Researcher: What surface does the binder cover on this target, a DUF7832 domain-containing protein from Rhodopirellula islandica? The binder is an antibody Fv, numbered sequentially along each chain.

Target: MKYFDVSWCESEDEMDEQARLFGTILAWAANNQHLSADCVEDNPDVLERVRSRSMDSGMFFADIAYALCDGKICDHDFTDAAQEFMSHYIDKNLKQFADDFYGVRGQELPADDSWDAYDRLAAVFDQRFSDWQAHS

Starting design: VH: EVQLVESGGGVVQPGRSLRLSCAASEFIFSEKSMHWVRQAPGKGLEWVALIRTDANIKYYADSVKGRFTISRDNSKNTLYLQMNSLRAEDTAVYYCARAVKVRLFGPDAIDVWGQGTTVTVSS VL: EIVMTQSPAFMSATPGDKVNISCKASQDVYHFLNWYQQKPGEAAIFIIQEVTTLRPGISPRFSGSGYGTDFTLTINNIESEDAAYYFCLQIYELPLTFGGGTKVEIK

Modelled complex:
């Protein structure tokens, strides 16, 4: 299943905003071994930058979404276990995912991405994942 | 009531051009993505093109790519389809259709259709 | 491109009948399938959203079921006003693709 596709967006600004949102949870998935073996093998340069926190643009998390999935985020990018969580969190409970993201980042996008904002979001994602595991 | 009214259909020879218009009323046209869809005689429906609210973002079916151009004029609440290098297989009823968001993130649905305008391409 | 195969192409029904229309996708479209009704000389109308969701103002005699590649539109207690052309549409990816349609007549 696709969770994100640039062809669904109305404008370049919306593409970038949604790509930043989904790219942030992709970076979290990379840091928590939730990416599939094929995704990891196919994207060594992008994932090295995530691991080393090497940020080369103010749109870094949008760039992750564009690089990993060619503007599409699919369940095959995740491990089997993580697919169930992603279906739960970023599809079936999409409003909660959006509220979590904008609750940390604010309703207006900041000019640049930061690892400080990522760390605050990652803590929320950690809690959502832990809560999901406790109920499954 | 939301209305979409197509016009500009007619009979033309192969290789000629035709421009279709779709007049929209009773909604904020600039806030909606728009489609063209066609139906050849005795055939099913075929999607032709999509234009987003950002009028620079356009998508086309392979069968019309390079020959047809979708465009919009938000100040006139009008959708256009410029059809160049017309072929006999372009003969169809052409429908204007409105997209609506049905999810926070995800694909749009088509919620409103026009009644269509007929294009006949024949020698 | 995702091919949508619809059956039957034509059916005749008696008022009060239950009618089923099948739509099959050549690949998984998940829940991204919509149903439309087009009466002769009229614009098509949106009747079922995302397999099962009835659009506002549409009779609850209409229902939908399925997931993935196999979908069904059901018309319970069919009425003469239901005589129309019915078609499915997958919205999962471009190009958008339609079922071939089912013409329903009422005796």
């Amino acid at each position: 299943m696709k969770y994100f596709d640039v062809s669904w967006c109305e404008s370049e600004d919306e593409m970038d905003e949604q790509a930043r949102l989904f790219g942030t949870i992709l970076a979290w998935a990379a840091n928590n071994q939730h990416l599939s073996a094929d995704c990891v093998e196919d994207n060594p340069d992008v994932l090295e930058r995530v691991r080393s926190r090497s940020m080369d643009s103010g749109m870094f998390f949008a760039d992750i979404a564009y690089a990993l999935c060619d503007g599409k985020i699919c369940d095959h990018d995740f491990t089997d276990a993580a697919q169930e969580f992603m279906s739960h969190y970023i599809d079936k409970n999409l409003k909660q995912f959006a509220d979590d993201f904008y609750g940390v980042r604010g309703q207006e996008l900041p000019a640049d991405d930061s690892w400080d904002a990522y760390d605050r979001l990652a803590a929320v994602f950690d809690q959502r994942f832990s809560d999901w595991q406790a109920h499954s | 009531e939301v209305q979409l009214v197509e016009s500009g259909g007619g009979v033309v020879q192969p290789g000629r051009s035709l421009r279709l218009s779709c007049a929209a009323s009773e909604f904020i046209f600039s806030e909606k993505s728009m489609h063209w869809v066609r139906q050849a005689p005795g055939k099913g429906l075929e999607w032709v093109a999509l234009i987003r609210t950002d009028a620079n973002i356009k998508y086309y079916a392979d069968s019309v790519k390079g020959r047809f151009t979708i465009s919009r004029d938000n100040s006139k609440n009008t959708l256009y389809l410029q059809m160049n290098s017309l072929r006999a297989e372009d003969t169809a009823v052409y429908y204007c259709a409105r997209a609506v968001k049905v999810r926070l993130f995800g694909p749009d649905a088509i919620d409103v259709w026009g009644q269509g305008t007929t294009v006949t391409v024949s020698s | 491109e995702i091919v949508m195969t619809q059956s039957p192409a034509f059916m005749s029904a008696t008022p009060g009948d239950k009618v089923n229309i099948s739509c099959k996708a050549s690949q998984d479209v998940y829940h991204f399938l919509n149903w439309y009704q087009q009466k002769p000389g009229e614009a098509a109308i949106f009747i079922i959203q995302e397999v099962t969701t009835l659009r506002p103002g549409i009779s609850p005699r209409f229902s939908g079921s399925g997931y993935g590649t196999d979908f069904t539109l059901t018309i319970n207690n069919i009425e003469s006003e239901d005589a129309a052309y019915y078609f499915c549409l997958q919205i999962y990816e471009l190009p958008l693709t339609f079922g071939g349609g089912t013409k329903v007549e009422i005796k």

Modeller: It covers the N-terminus, an acidic stretch around target Glu10, and a largely hydrophobic patch between helices that includes target Leu21, Phe22 and Leu94. All structures and outcomes here come from prediction, so real binding may differ. Each mutant is compared with the baseline, the best design so far.

Researcher: What comes of heavy-chain arginine 52 to lysine and phenylalanine 105 to tyrosine?

Modeller: Arg52 forms a salt bridge with target Glu10 and hydrogen bonds to the nearby backbone, while Phe105 lies in the hydrophobic patch. Predicted affinity is essentially unchanged, so the baseline stays. Lys52 keeps the bridge and Tyr105 the packing, probably because charge and ring survive, though heavy-chain Lys101 loses its salt bridges.

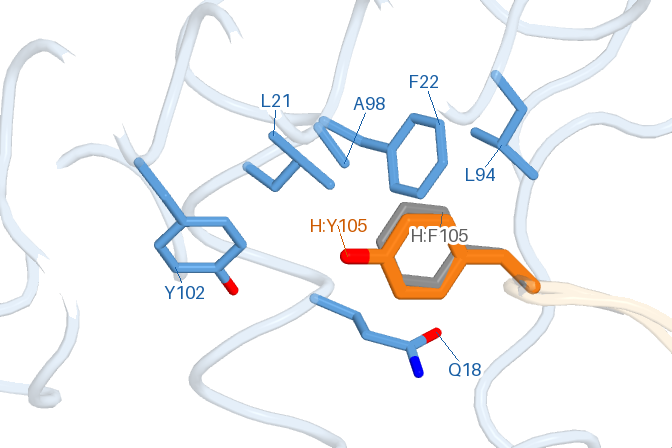
Heavy-chain phenylalanine 105 to tyrosine near target Leu21, Phe22 and Leu94, with the old side chain gray, the new orange and the target blue. Each close-up shows one of several predicted models, with close polar atoms joined by dashes; only those that persist from model to model count as bonds in the text.

Researcher: And heavy-chain serine 33 to arginine, phenylalanine 105 to tyrosine and proline 107 to glutamate?

Modeller: Ser33 hydrogen-bonds to target Glu10, Phe105 occupies the patch, and Pro107 rests against target Trp8. The modelled interface deteriorates sharply, with no reliable placement of the binder. Tyr105 was tolerated before, so suspicion falls on the bulky arginine or the new acid.

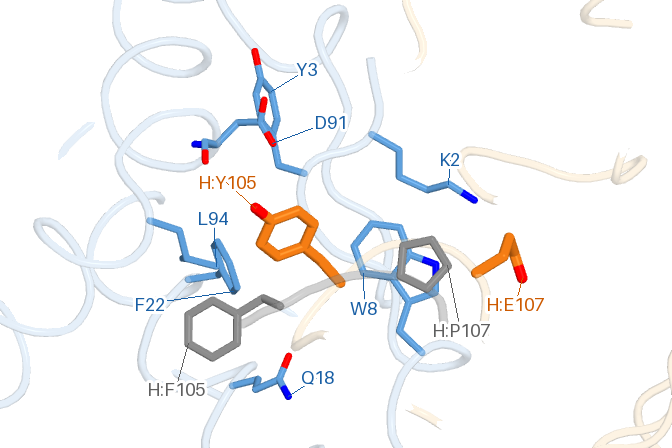
Heavy-chain phenylalanine 105 to tyrosine and proline 107 to glutamate, with target Trp8, Phe22 and Leu94.

Researcher: Take heavy-chain arginine 52 to tyrosine and lysine 101 to glutamate, with light-chain histidine 31 to leucine.

Modeller: Arg52 and Lys101 both pair with target Glu10, Lys101 also with Glu14, and His31 touches target Met1. Predicted affinity decreases greatly, and the pose is uncertain. An acid facing target acids plausibly repels them, though the replacements cannot be separated.

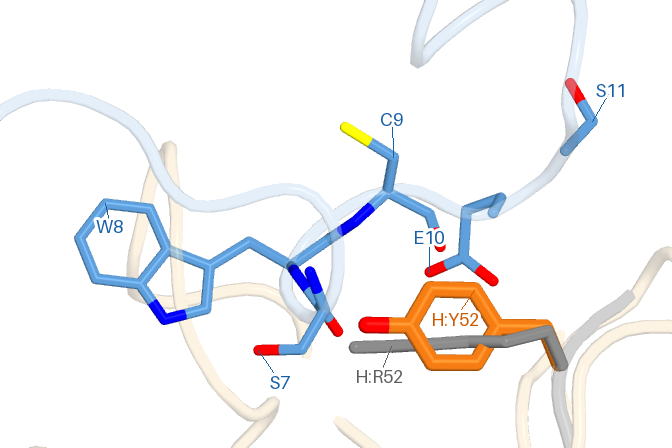
Heavy-chain arginine 52 to tyrosine, overlaid on the baseline pose near target Trp8 and Glu10.

Researcher: What about heavy-chain arginine 52 to serine and tyrosine 59 to serine?

Modeller: Arg52 lies along target Trp8, Cys9 and Glu10, and Tyr59 against target Ser7. The modelled interface deteriorates severely, leaving no trustworthy pose. Serines may be too small to cover this stretch.

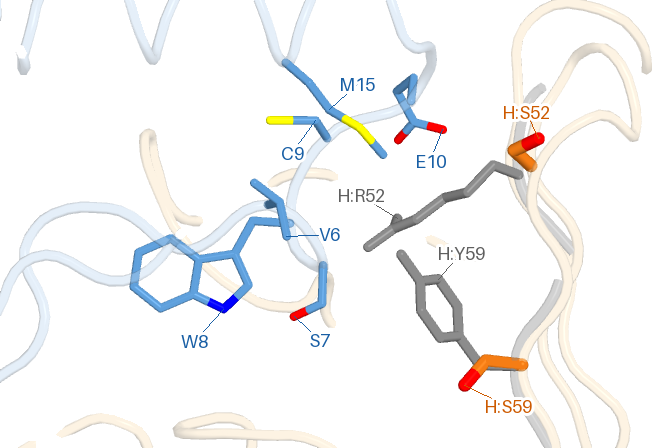
Heavy-chain arginine 52 and tyrosine 59 to serine, overlaid on the baseline pose near target Ser7 and Glu10.

Researcher: How about heavy-chain tyrosine 59 to asparagine, glycine 106 to methionine and aspartate 108 to tyrosine?

Modeller: Tyr59 meets target Ser7, Gly106 grazes target Trp8, and Asp108 sits near the like-charged target Glu10. Predicted affinity decreases. Met106 and Tyr108 both pack against Trp8, and the loop gains contacts with target Tyr3 and Phe4. However, Asn59 loses touch, heavy-chain Arg52 loses its salt bridge, and heavy-chain Phe105 leaves target Leu21 and Ala98. The added bulk may shift the loop.

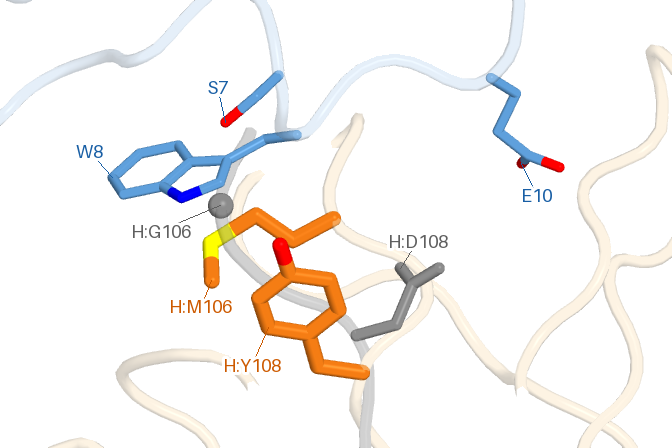
Heavy-chain aspartate 108 to tyrosine and glycine 106 to methionine, with target Ser7, Trp8 and Glu10.

Researcher: Consider heavy-chain arginine 52 to isoleucine and aspartate 54 to threonine, with light-chain isoleucine 91 to valine.

Modeller: Arg52 bridges to target Glu10, Asp54 bonds backbone to backbone with it and touches target Ser11, and Ile91 has no lasting contact. The modelled interface improves, and this mutant becomes the baseline. Ile52 packs against Glu10 and Ser11, Thr54 lets go, and Val91 brushes target Trp8. Heavy-chain Thr53 now hydrogen-bonds to the Glu10 backbone, although heavy-chain Ser33 loses its bond. Closer fit and one less acid may outweigh the lost salt bridge, but no replacement can be credited alone.

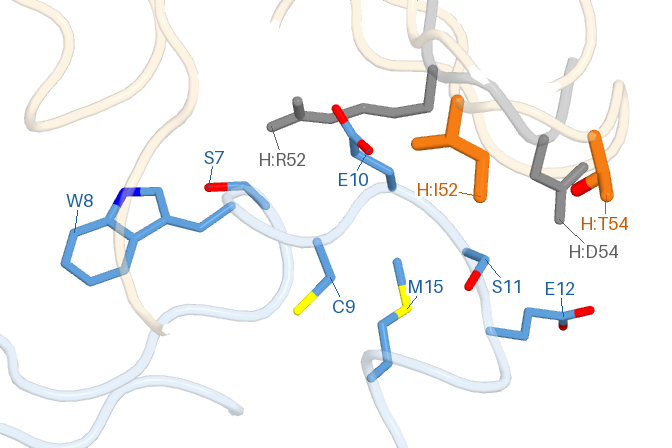
Heavy-chain arginine 52 to isoleucine and aspartate 54 to threonine, with target Glu10, Ser11 and Glu12.

Researcher: What follows from heavy-chain isoleucine 52 to asparagine, leucine 104 to arginine and proline 107 to leucine?

Modeller: Ile52 covers target Glu10 and Ser11, Leu104 skims target Leu94 and Ala98, and Pro107 meets target Trp8. Predicted affinity decreases steeply, with no dependable pose. Charge beside the hydrophobic patch, or a loop loosened without its proline, could be responsible.

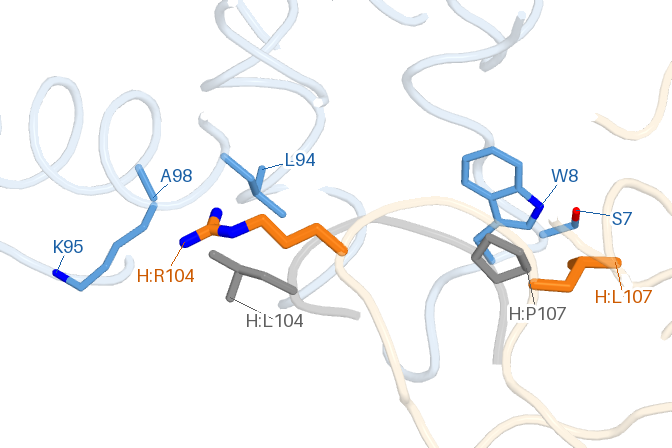
Heavy-chain leucine 104 to arginine and proline 107 to leucine, overlaid on the baseline pose near target Trp8 and Leu94.

Researcher: And heavy-chain alanine 99 to valine with light-chain tyrosine 92 to histidine?

Modeller: Ala99 only grazes target Glu10, whereas Tyr92 packs and hydrogen-bonds with target Lys2 and Trp8. The modelled interface deteriorates markedly, and the placement becomes unclear. Histidine may cover too little, or valine may crowd its loop.

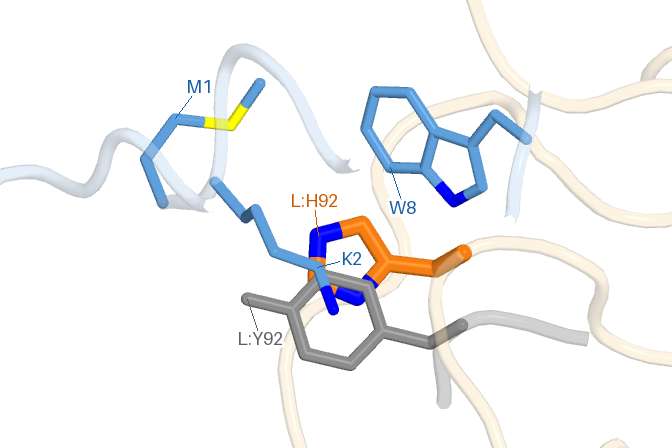
Light-chain tyrosine 92 to histidine, with target Met1, Lys2 and Trp8.

Researcher: Suppose heavy-chain asparagine 56 to aspartate and valine 100 to asparagine join light-chain glutamate 93 to lysine.

Modeller: Asn56 hydrogen-bonds to target Glu12, Val100 brushes target Glu10, and Glu93 pairs with target Lys2. There is a large decrease in predicted affinity and no settled pose. Both Asp56 and Lys93 would face like charges, a likely cause.

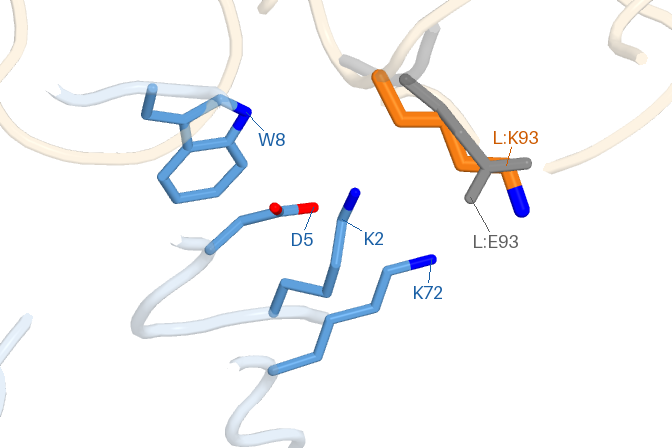
Light-chain glutamate 93 to lysine, overlaid on the baseline pose near target Lys2 and Asp5.

Researcher: What of heavy-chain isoleucine 57 to histidine and phenylalanine 105 to aspartate, with light-chain phenylalanine 32 to leucine?

Modeller: Ile57 rests on target Glu12 and Met15, Phe105 fills the patch, here including target Phe97, and Phe32 touches target Met1. The modelled interface deteriorates drastically, and no pose is convincing. Burying an aspartate among hydrophobic side chains is probably costly, though the other replacements may contribute.

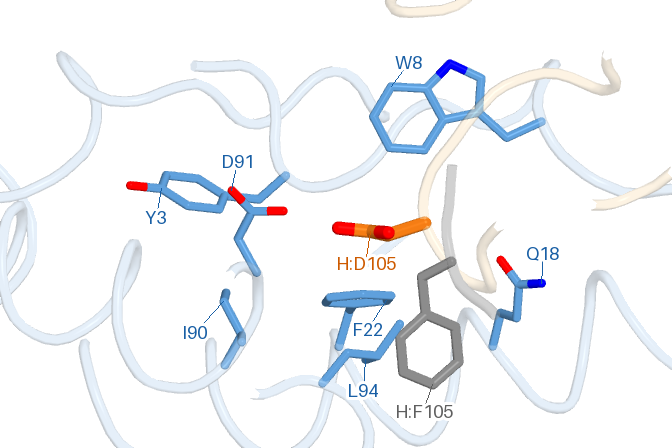
Heavy-chain phenylalanine 105 to aspartate, with target Gln18, Phe22 and Leu94.

Researcher: How does heavy-chain asparagine 56 to glycine fare with light-chain leucine 94 to serine?

Modeller: Asn56 bonds to target Glu12, and the light-chain leucine touches target Ser7. Predicted affinity holds about level, and the baseline is kept. Neither new residue maintains contact, suggesting that both interactions are dispensable.

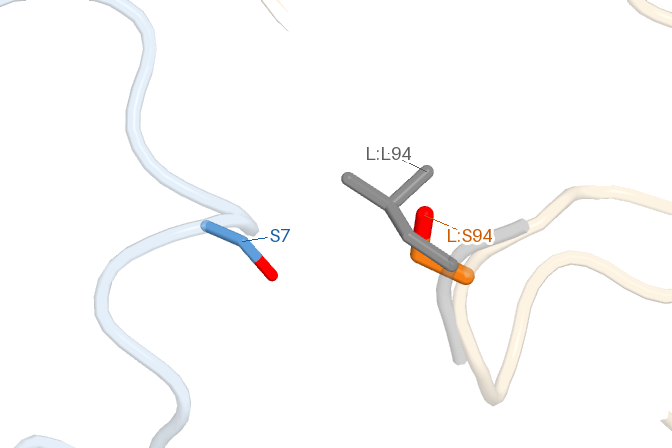
Light-chain leucine 94 to serine, with target Ser7.

Researcher: And heavy-chain serine 33 to asparagine, tyrosine 59 to glutamine and valine 100 to asparagine?

Modeller: Ser33 and Val100 lightly touch target Glu10, and Tyr59 lies against target Ser7. The modelled interface deteriorates substantially, without a credible pose. Every mutant lacking Tyr59 has fared worse, hinting that its ring matters, but each carries other replacements.

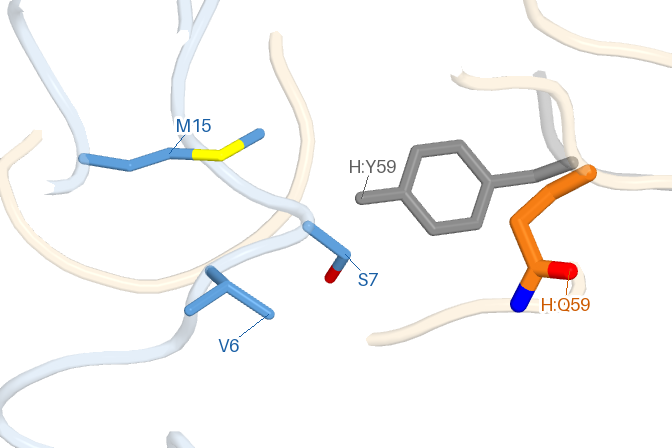
Heavy-chain tyrosine 59 to glutamine, overlaid on the baseline pose near target Val6, Ser7 and Met15.

Researcher: Take heavy-chain phenylalanine 105 to isoleucine and glycine 106 to alanine, with light-chain tyrosine 92 to asparagine.

Modeller: Phe105 sits in the patch, Gly106 skims target Trp8, and Tyr92 holds target Lys2 and Trp8. Predicted affinity decreases sharply, and the binder's position is doubtful. Losing aromatic rings on both chains probably removes too much packing.

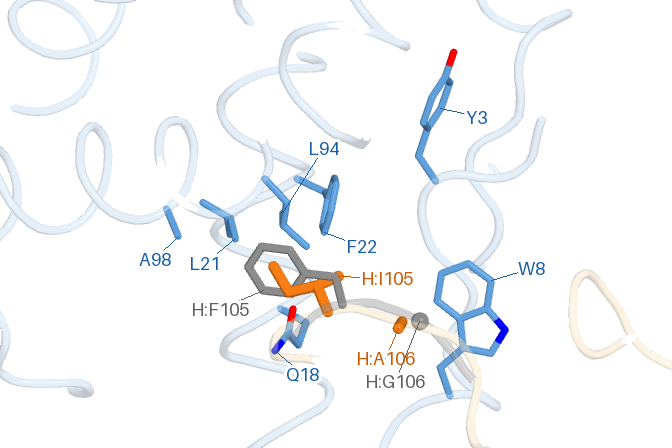
Heavy-chain phenylalanine 105 to isoleucine and glycine 106 to alanine, with target Trp8, Phe22 and Leu94.

Researcher: What about heavy-chain leucine 50 to glycine and glycine 106 to threonine, with light-chain glutamate 93 to tyrosine?

Modeller: Leu50 and Gly106 just reach target Ser7 and Trp8 respectively, while Glu93 pairs with target Lys2. The modelled interface deteriorates badly, with no clear pose. The missing salt bridge could matter, as could altered loop shape.

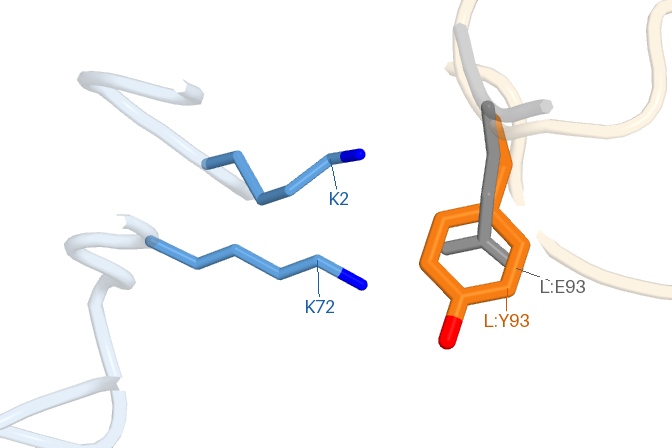
Light-chain glutamate 93 to tyrosine, overlaid on the baseline pose near target Lys2 and Lys72.

Researcher: And light-chain valine 91 to arginine with glutamate 93 to leucine?

Modeller: Val91 grazes target Trp8, and Glu93 offsets the charge of target Lys2. A steep decrease in predicted affinity follows, and the pose is unresolved. The loop becomes more positive near that lysine, and arginine may not fit.

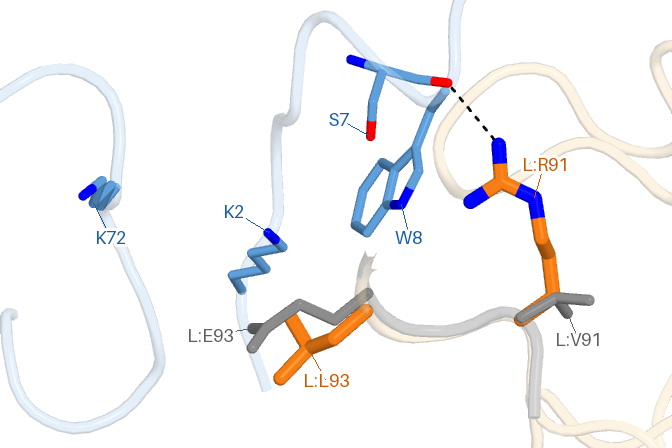
Light-chain glutamate 93 to leucine and valine 91 to arginine, with target Lys2, Trp8 and Lys72.

Researcher: What happens with heavy-chain alanine 109 to glycine and isoleucine 110 to leucine?

Modeller: Neither residue has a lasting target contact. Predicted affinity increases, making this mutant the baseline. The new residues also stay clear, but heavy-chain Ser33 gains packing and a hydrogen bond from its backbone to target Glu10, and heavy-chain Lys101 gains a salt bridge there. Heavy-chain Phe105 loses target Phe97. The effect seems indirect, perhaps through the shape of the loop's base.

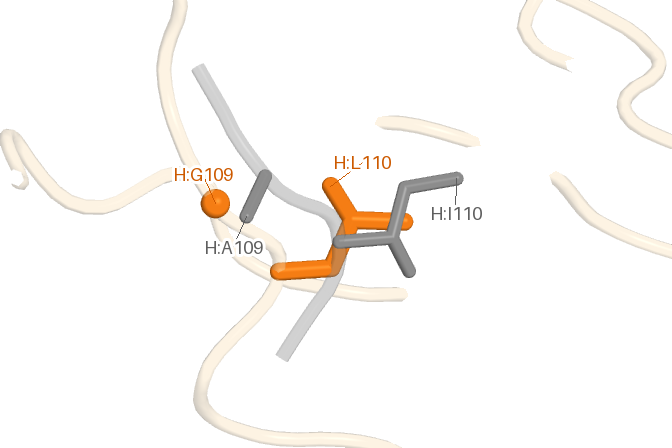
Heavy-chain alanine 109 to glycine and isoleucine 110 to leucine, with no target residue close enough to draw.

Researcher: Which design is best overall?

Modeller: The one carrying heavy-chain Ile52, Thr54, Gly109 and Leu110 with light-chain Val91. Its modelled interface is confident and greatly improved over the start.

Final design: VH: EVQLVESGGGVVQPGRSLRLSCAASEFIFSEKSMHWVRQAPGKGLEWVALIITTANIKYYADSVKGRFTISRDNSKNTLYLQMNSLRAEDTAVYYCARAVKVRLFGPDGLDVWGQGTTVTVSS VL: EIVMTQSPAFMSATPGDKVNISCKASQDVYHFLNWYQQKPGEAAIFIIQEVTTLRPGISPRFSGSGYGTDFTLTINNIESEDAAYYFCLQVYELPLTFGGGTKVEIK

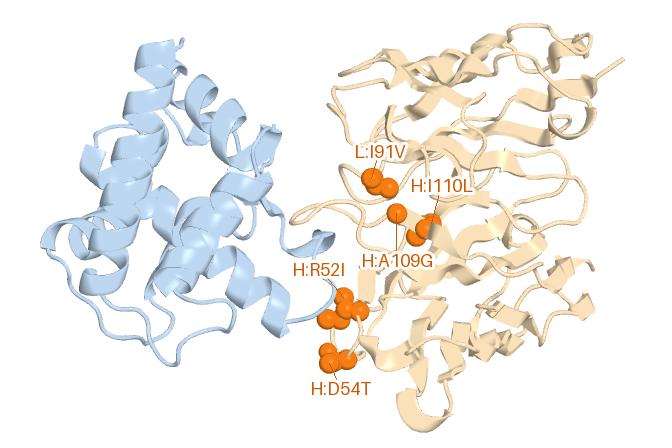
The final complex, with the target pale blue, the binder pale orange and the changed side chains as orange spheres.

Researcher: So what does this target want from a binder?

Modeller: The predictions favor an aromatic ring at heavy-chain 105 in the hydrophobic patch, with Leu104 beside it and Arg103 paired with target Asp91. Around target Glu10 they favor packing from heavy-chain Ile52, hydrogen bonds from Ser33 and Thr53, and the positive charge of Lys101. Heavy-chain Tyr59 covers target Ser7, and Pro107 meets target Trp8. Light-chain Tyr30, His31, Phe32 and Tyr92 hold the target's N-terminus. Light-chain Glu93 seems worth keeping, as every mutant replacing it fares much worse, although its salt bridge is not evident in the final model.

They disfavor acids facing the acidic stretch, positive charge near target Lys2, charge in the hydrophobic patch, loss of the aromatic rings, and larger side chains at heavy-chain 33 or 106. Since every mutant combines replacements, these preferences remain inferences.